Interviewer: What surface does this minibinder cover on the phosphotyrosine protein phosphatase from Amycolatopsis?

The target sequence: MTQILFVCVHNASRSQMAAALLKHHGFGRVTVRSAGCDPAERINPLVAGALAEWDVDISAEVPSQVTYADVAAADIVITMGCKTYPIAEGTRYVEWVVPDPETEGVTGIRPLRDDMDRRVRELLASLVDSPVHV

The 75-residue starting binder: NMSPEELVLFFGFVFFSQIPAIQKESQAAKEEFKAAIKKTFDKIVKLAKEQGEDDIAELAKKHAERLFELVDEPN

Co-folded model of the target and the binder:
């Protein structure tokens, strides 16, 4: 089963969105985790609200520091805004360029959610058709 | 101060996060929870309309309706 790790700066918005939406669409076909390179104390409540509009619940999520163990366990690490993070041999790294909701404000949150939904659906489709080899 | 759009998302989250717990409560507690949702989102609708944000006012109404449905769904 493919393991995906999403890493953004604070693990409060972008990586939480991506992980929650990929879990939602994956129906247990992938293992999904998220972390931050400079984690916040808590998730962004407006981001949580935008996900709640789609019945996706992240209320129990707590931002956490990305570790070497996290990246070493992942088949693919998808980064969003992090400049530095642990590097494990054999792990594939991909960068997604997406807006930071902390900078964009509330009007950017739903557009980001919609874009992230499209990206995770495409990622999921690619994993079903082209399994990653370890 | 939060804008109407921020209020919709924030209180949408606040009430949504409590749904699993409230679904296990008495019908009386569920009705009190629905009343709190209605009171909150009616104020947001009024504020959004006062600011000319009719699309946000409609969004707020839809949030309240969806939350009402969730309160009554089986856990």
């Amino acid at each position: 089963m493919t393991q995906i790790l999403f890493v953004c700066v604070h693990n409060a918005s972008r990586s939480q969105m991506a992980a929650a939406l990929l879990k939602h669409h994956g129906f247990g076909r992938v293992t999904v985790r998220s972390a931050g390179c400079d984690p916040a104390e808590r998730i962004n409540p407006l981001v949580a609200g935008a996900l709640a509009e789609w019945d996706v619940d992240i209320s129990a999520e707590v931002p956490s520091q990305v570790t070497y163990a996290d990246v070493a366990a992942a088949d693919i690490v998808i980064t969003m805004g992090c400049k530095t993070y642990p590097i494990a041999e054999g792990t594939r790294y991909v960068e997604w360029v997406v807006p930071d909701p902390e900078t964009e404000g509330v009007t950017g949150i739903r557009p980001l959610r919609d874009d992230m939904d499209r990206r995770v659906r495409e990622l999921l489709a690619s994993l079903v058709d082209s399994p990653v080899h370890v | 101060n939060m804008s109407p759009e921020e209020l919709v998302l924030f209180f949408g989250f606040v009430f949504f996060s409590q749904i699993p717990a409230i679904q296990k409560e008495s019908q009386a507690a569920k009705e009190e929870f629905k009343a709190a949702i209605k009171k909150t989102f009616d104020k947001i609708v009024k504020l959004a309309k006062e600011q000319g944000e009719d699309d946000i006012a409609e969004l707020a109404k839809k949030h309240a309706e969806r939350l009402f449905e969730l309160v009554d769904e089986p856990n």

Designer: It covers a target helix rich in small side chains, the acidic loop after it, and part of a second helix. All structures and binding effects here are computed predictions, not measurements.

From the binder's first helix, Glu5, Glu6, Leu9, Phe10, Phe13 and Phe16 meet the target, and its third helix adds His63 and Arg66. Each candidate is made from and compared with the reference, the best design so far.

Interviewer: What does F13L+L70V do?

Designer: The modelled interface deteriorates sharply. Binder Phe13 rests against target Pro45, Ala48 and Ser59, while binder Leu70 only grazes target Asp55. The candidate has no reliable placement. Leucine may cover that patch less well than a broad ring, but either change could be responsible.

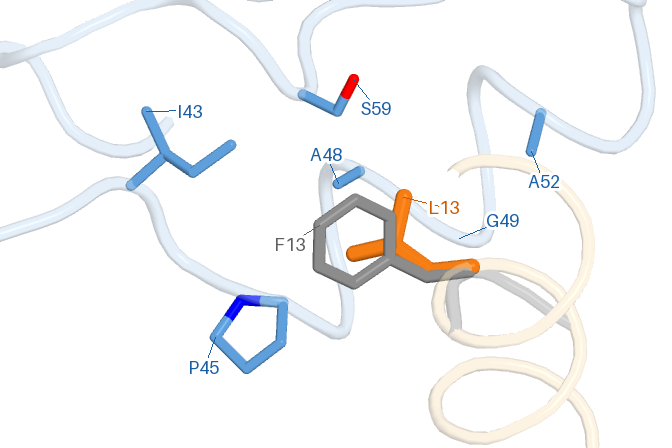
F13L is overlaid on the reference pose near target Pro45, Ala48 and Ser59, with the old side chain gray, the new one orange and target residues blue. Throughout, dashed lines are the polar contacts of just the one model drawn; a bond that most other predictions lack is treated as absent in the text.

Interviewer: And R66T?

Designer: It brings a large predicted loss. Binder Arg66 forms a salt bridge with target Asp55, and with threonine the binding mode becomes uncertain. A short, neutral side chain presumably lacks both the reach and the charge.

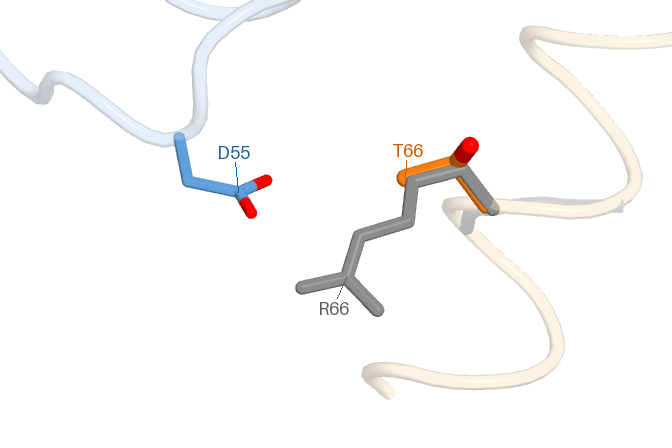
R66T is overlaid on the reference pose beside target Asp55.

Interviewer: How about R66K?

Designer: It is predicted to diminish binding, though less than threonine. Lysine keeps the salt bridge to target Asp55, so charge alone seems insufficient. Arginine's flat guanidinium group may offer the carboxylate better hydrogen-bond geometry.

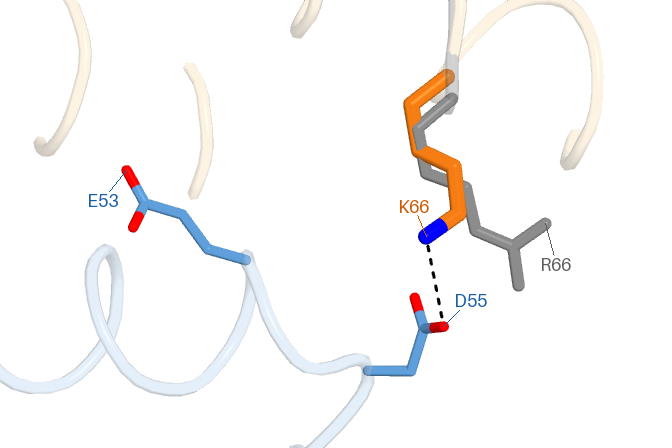
R66K is shown with target Glu53 and Asp55.

Interviewer: What happens with L9E?

Designer: The candidate is far inferior by the score. Binder Leu9 nestles against target Leu46, Gly49 and Ala50, and the glutamate version cannot be placed with confidence. Burying a polar, charged group on that nonpolar surface is probably costly.

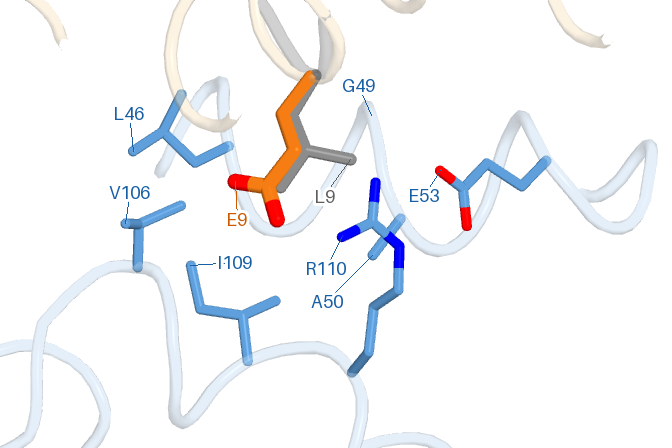
L9E is overlaid on the reference pose near target Leu46, Gly49 and Ala50.

Interviewer: And L59V+H63A?

Designer: That pair is expected to hurt badly. Binder His63 lies against target Glu53 and hydrogen-bonds to it, while binder Leu59 just brushes target Glu53 and Arg110. No dependable pose remains. Alanine cannot make that hydrogen bond, a plausible cause, although valine may contribute.

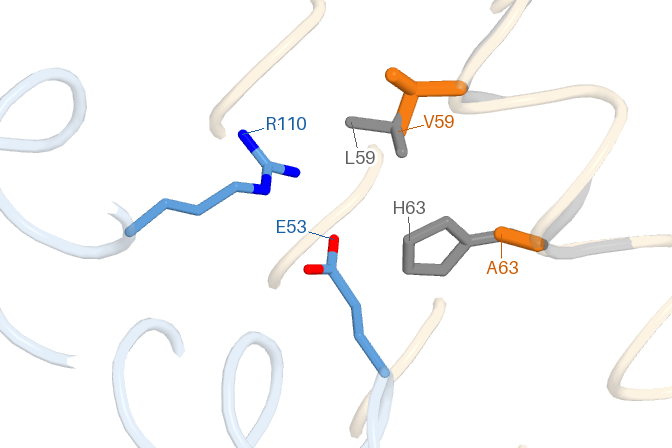
L59V+H63A is overlaid on the reference pose near target Glu53 and Arg110.

Interviewer: What about E73M?

Designer: The modelled interface improves, and this becomes the reference. Binder position 73 sits in a loop near the chain's end, where neither glutamate nor methionine holds a steady contact with the target. The change removes a negative charge, but the contacts don't explain the gain.

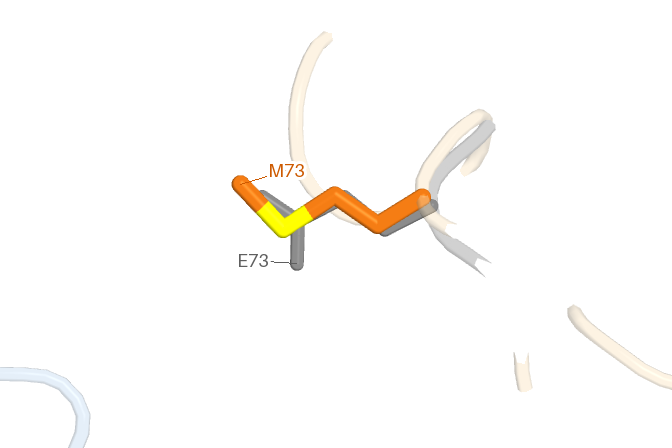
E73M is shown with no target residue near enough to draw.

Interviewer: How does F13Y+H63F fare?

Designer: It is predicted to diminish binding greatly. One change adds a hydroxyl to the ring over target Pro45, Ala48 and Ser59, and the other removes a hydrogen-bond partner of target Glu53. The candidate's placement is uncertain, and this pair alone cannot separate the effects.

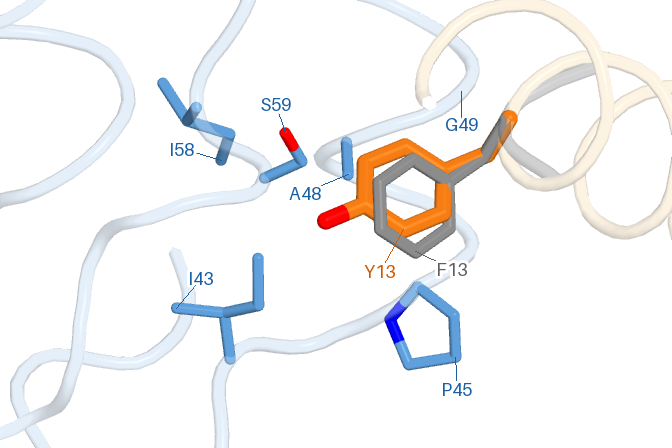
F13Y is overlaid on the reference pose near target Pro45, Ala48 and Ser59.

Interviewer: And E5D+L47E?

Designer: It is about level by the score, so the reference stays. Binder Glu5 touches target Val106 and Thr107 and forms a salt bridge with Arg110. The shorter aspartate keeps only the bridge, which may be the part that matters. Binder position 47, in the second helix, has no lasting target contact before or after.

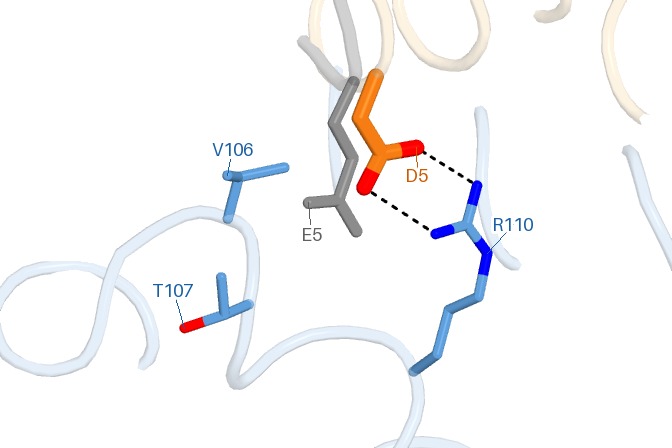
E5D is shown with target Val106, Thr107 and Arg110.

Interviewer: What does F10Y+F13Y give?

Designer: Predicted binding is essentially unchanged, and the pair is not kept. Like the phenylalanines before them, binder Tyr10 leans on target Pro45, and binder Tyr13 covers target Pro45, Ala48 and Ser59. Aromatic faces often sit well against proline, and these seem to tolerate the added hydroxyls.

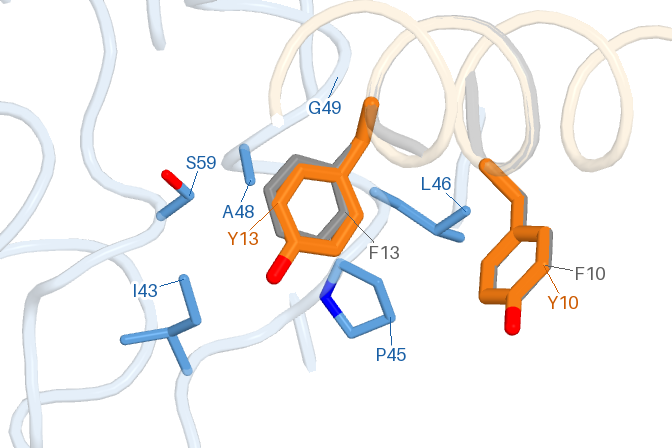
F10Y+F13Y is shown with target Pro45, Leu46, Ala48 and Ser59.

Interviewer: And L47E+H63F?

Designer: The predicted loss is large. Binder Leu47 has no steady target contact to lose, whereas His63 bonds to target Glu53, and the candidate finds no convincing pose. Suspicion falls on H63F, since L47E also appears in a neutral pair, but this doesn't isolate it.

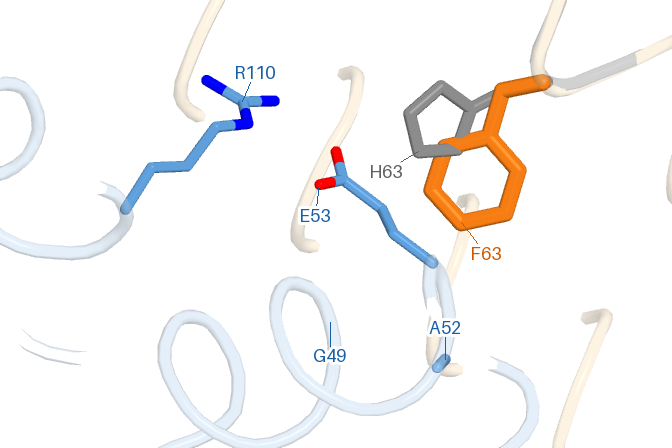
H63F is overlaid on the reference pose near target Gly49, Ala52, Glu53 and Arg110.

Interviewer: What about E5D+H63F?

Designer: The modelled interface deteriorates severely. In the reference, these binder positions pair with target Arg110 and Glu53 respectively. Aspartate keeps its bridge in the earlier pairing, but here the pose is too uncertain to read contacts from. That again points toward H63F.

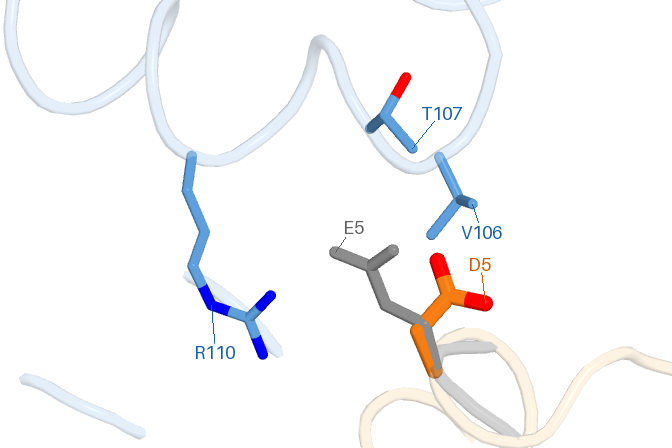
E5D is overlaid on the reference pose near target Val106, Thr107 and Arg110.

Interviewer: And H63F alone?

Designer: It is far inferior by the score, with no trustworthy placement, so this change suffices for a large predicted loss. Phenylalanine keeps a ring, but is bulkier and has no ring nitrogen to hydrogen-bond with target Glu53. That carboxylate probably needs a polar partner.

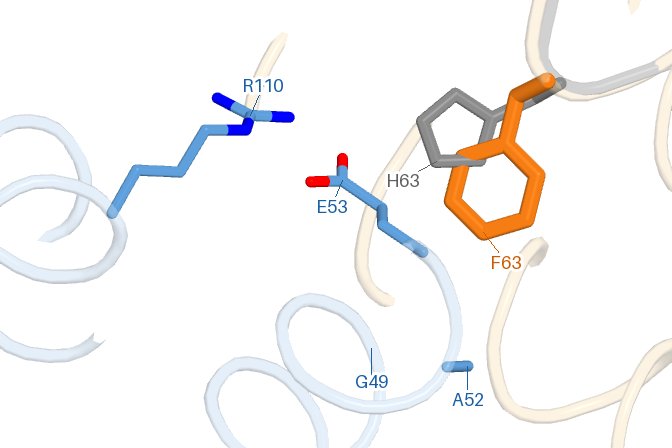
H63F is superimposed on the reference pose beside target Gly49, Ala52, Glu53 and Arg110.

Interviewer: How does L9Q do?

Designer: It is expected to hurt a great deal. In this reference, binder Leu9 contacts target Leu46, Gly49, Ala50 and also Arg110, and glutamine leaves the arrangement unresolved. Since neutral glutamine fares like glutamate, the likely problem is the loss of a hydrophobic side chain, whatever the charge.

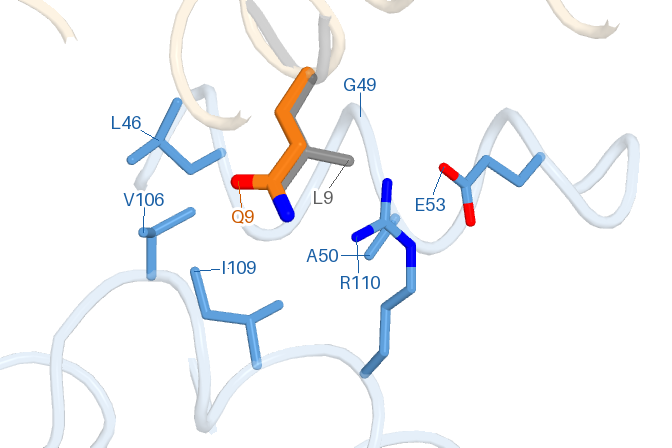
L9Q is overlaid on the reference pose near target Leu46, Gly49, Ala50 and Arg110.

Interviewer: And E5D+F10Y?

Designer: The pair is predicted to boost binding and becomes the reference, with E73M retained. Binder Asp5 keeps the bridge to target Arg110 and the contact with Val106, but gives up Thr107. Binder Tyr10 meets target Pro45 as phenylalanine does. No new contact explains the gain, and since neither change appears alone, neither gets the credit.

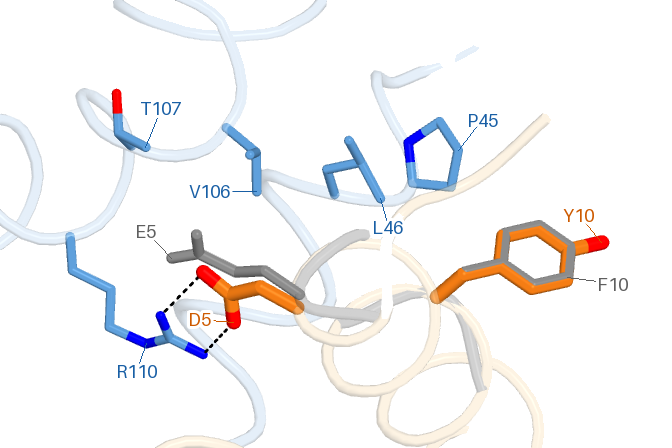
E5D+F10Y is shown with target Pro45, Val106, Thr107 and Arg110.

Interviewer: What does H63F do on this reference?

Designer: It again gives a large predicted loss. Binder His63 still hydrogen-bonds to target Glu53 in the reference, and with phenylalanine the complex is poorly defined. The changes in the first helix evidently don't compensate.

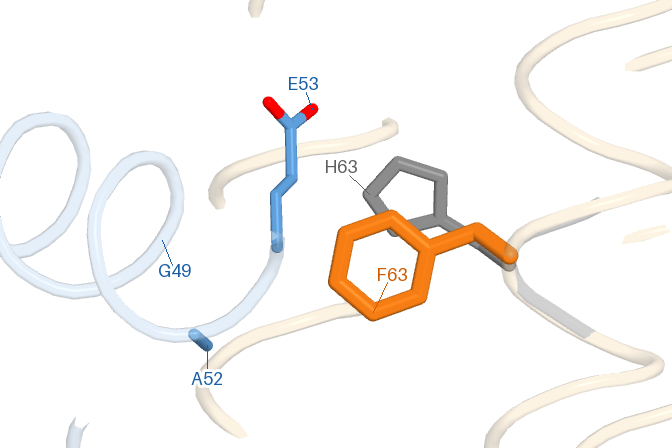
H63F is overlaid on the reference pose near target Gly49, Ala52 and Glu53.

Interviewer: And N1S+H63F?

Designer: The candidate is far inferior by the score. Binder Asn1, at the chain's start, has no persistent target contact, and no credible pose emerges with the two changes. Removing the histidine beside target Glu53 is probably enough to explain it.

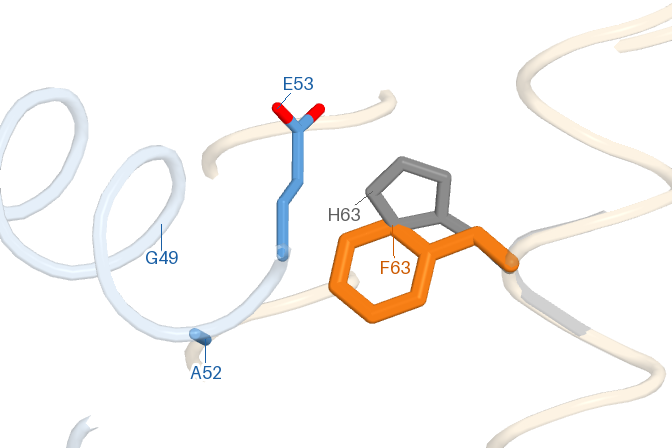
H63F is superimposed on the reference pose beside target Gly49, Ala52 and Glu53.

Interviewer: What about L59A?

Designer: The modelled interface deteriorates. Binder Leu59 only skims target Glu53 and Arg110, and alanine has no steady contact at all. The hydrogen bond from binder His63 to target Glu53 also disappears, although the histidine is unchanged. Leucine's bulk may help hold those partners in position.

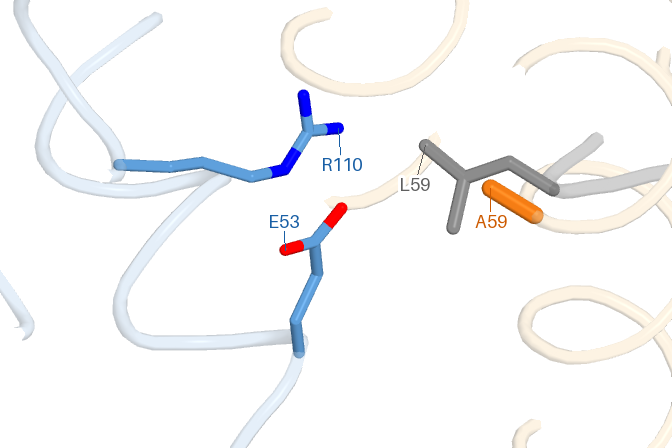
L59A is shown with target Glu53 and Arg110.

Interviewer: Which design is best overall?

Designer: The one carrying E5D+F10Y+E73M. It is far superior to the start by the score, and its interface is predicted with confidence.

Its sequence: NMSPDELVLYFGFVFFSQIPAIQKESQAAKEEFKAAIKKTFDKIVKLAKEQGEDDIAELAKKHAERLFELVDMPN

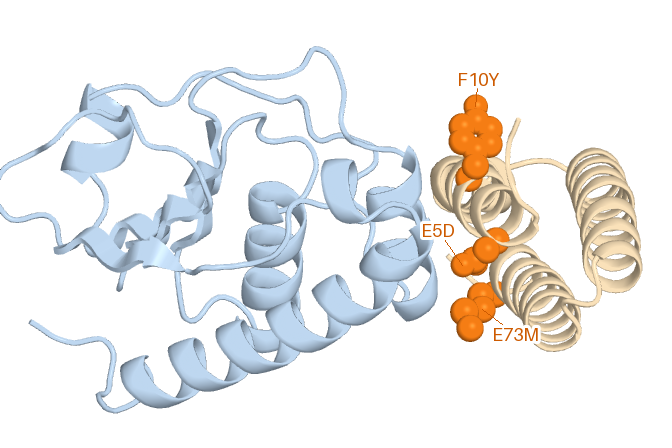
The final complex has the target in pale blue and the binder in pale orange, with the E5D+F10Y+E73M side chains as orange spheres.

Interviewer: What does this target want from a binder?

Designer: The predictions favor a hydrophobic centre with specific polar partners around it. In the centre, keep binder Leu9 against target Leu46, Gly49 and Ala50, and aromatic rings at binder positions 10 and 13 over target Pro45.

Around it, they favor an acid at binder position 5 for target Arg110, histidine at 63 for target Glu53, and arginine at 66 for target Asp55, with binder Leu59 apparently supporting the histidine. Met73 in the binder is favored too, for reasons the contacts don't reveal. Binder Glu6 touches target Leu46 and Val106, and binder Phe16 covers target Ala52 and Asp55 through Asp57, but no candidate tests either.

The predictions argue against polar side chains at binder position 9, phenylalanine at 63, alanine at 59, and threonine or even lysine at 66.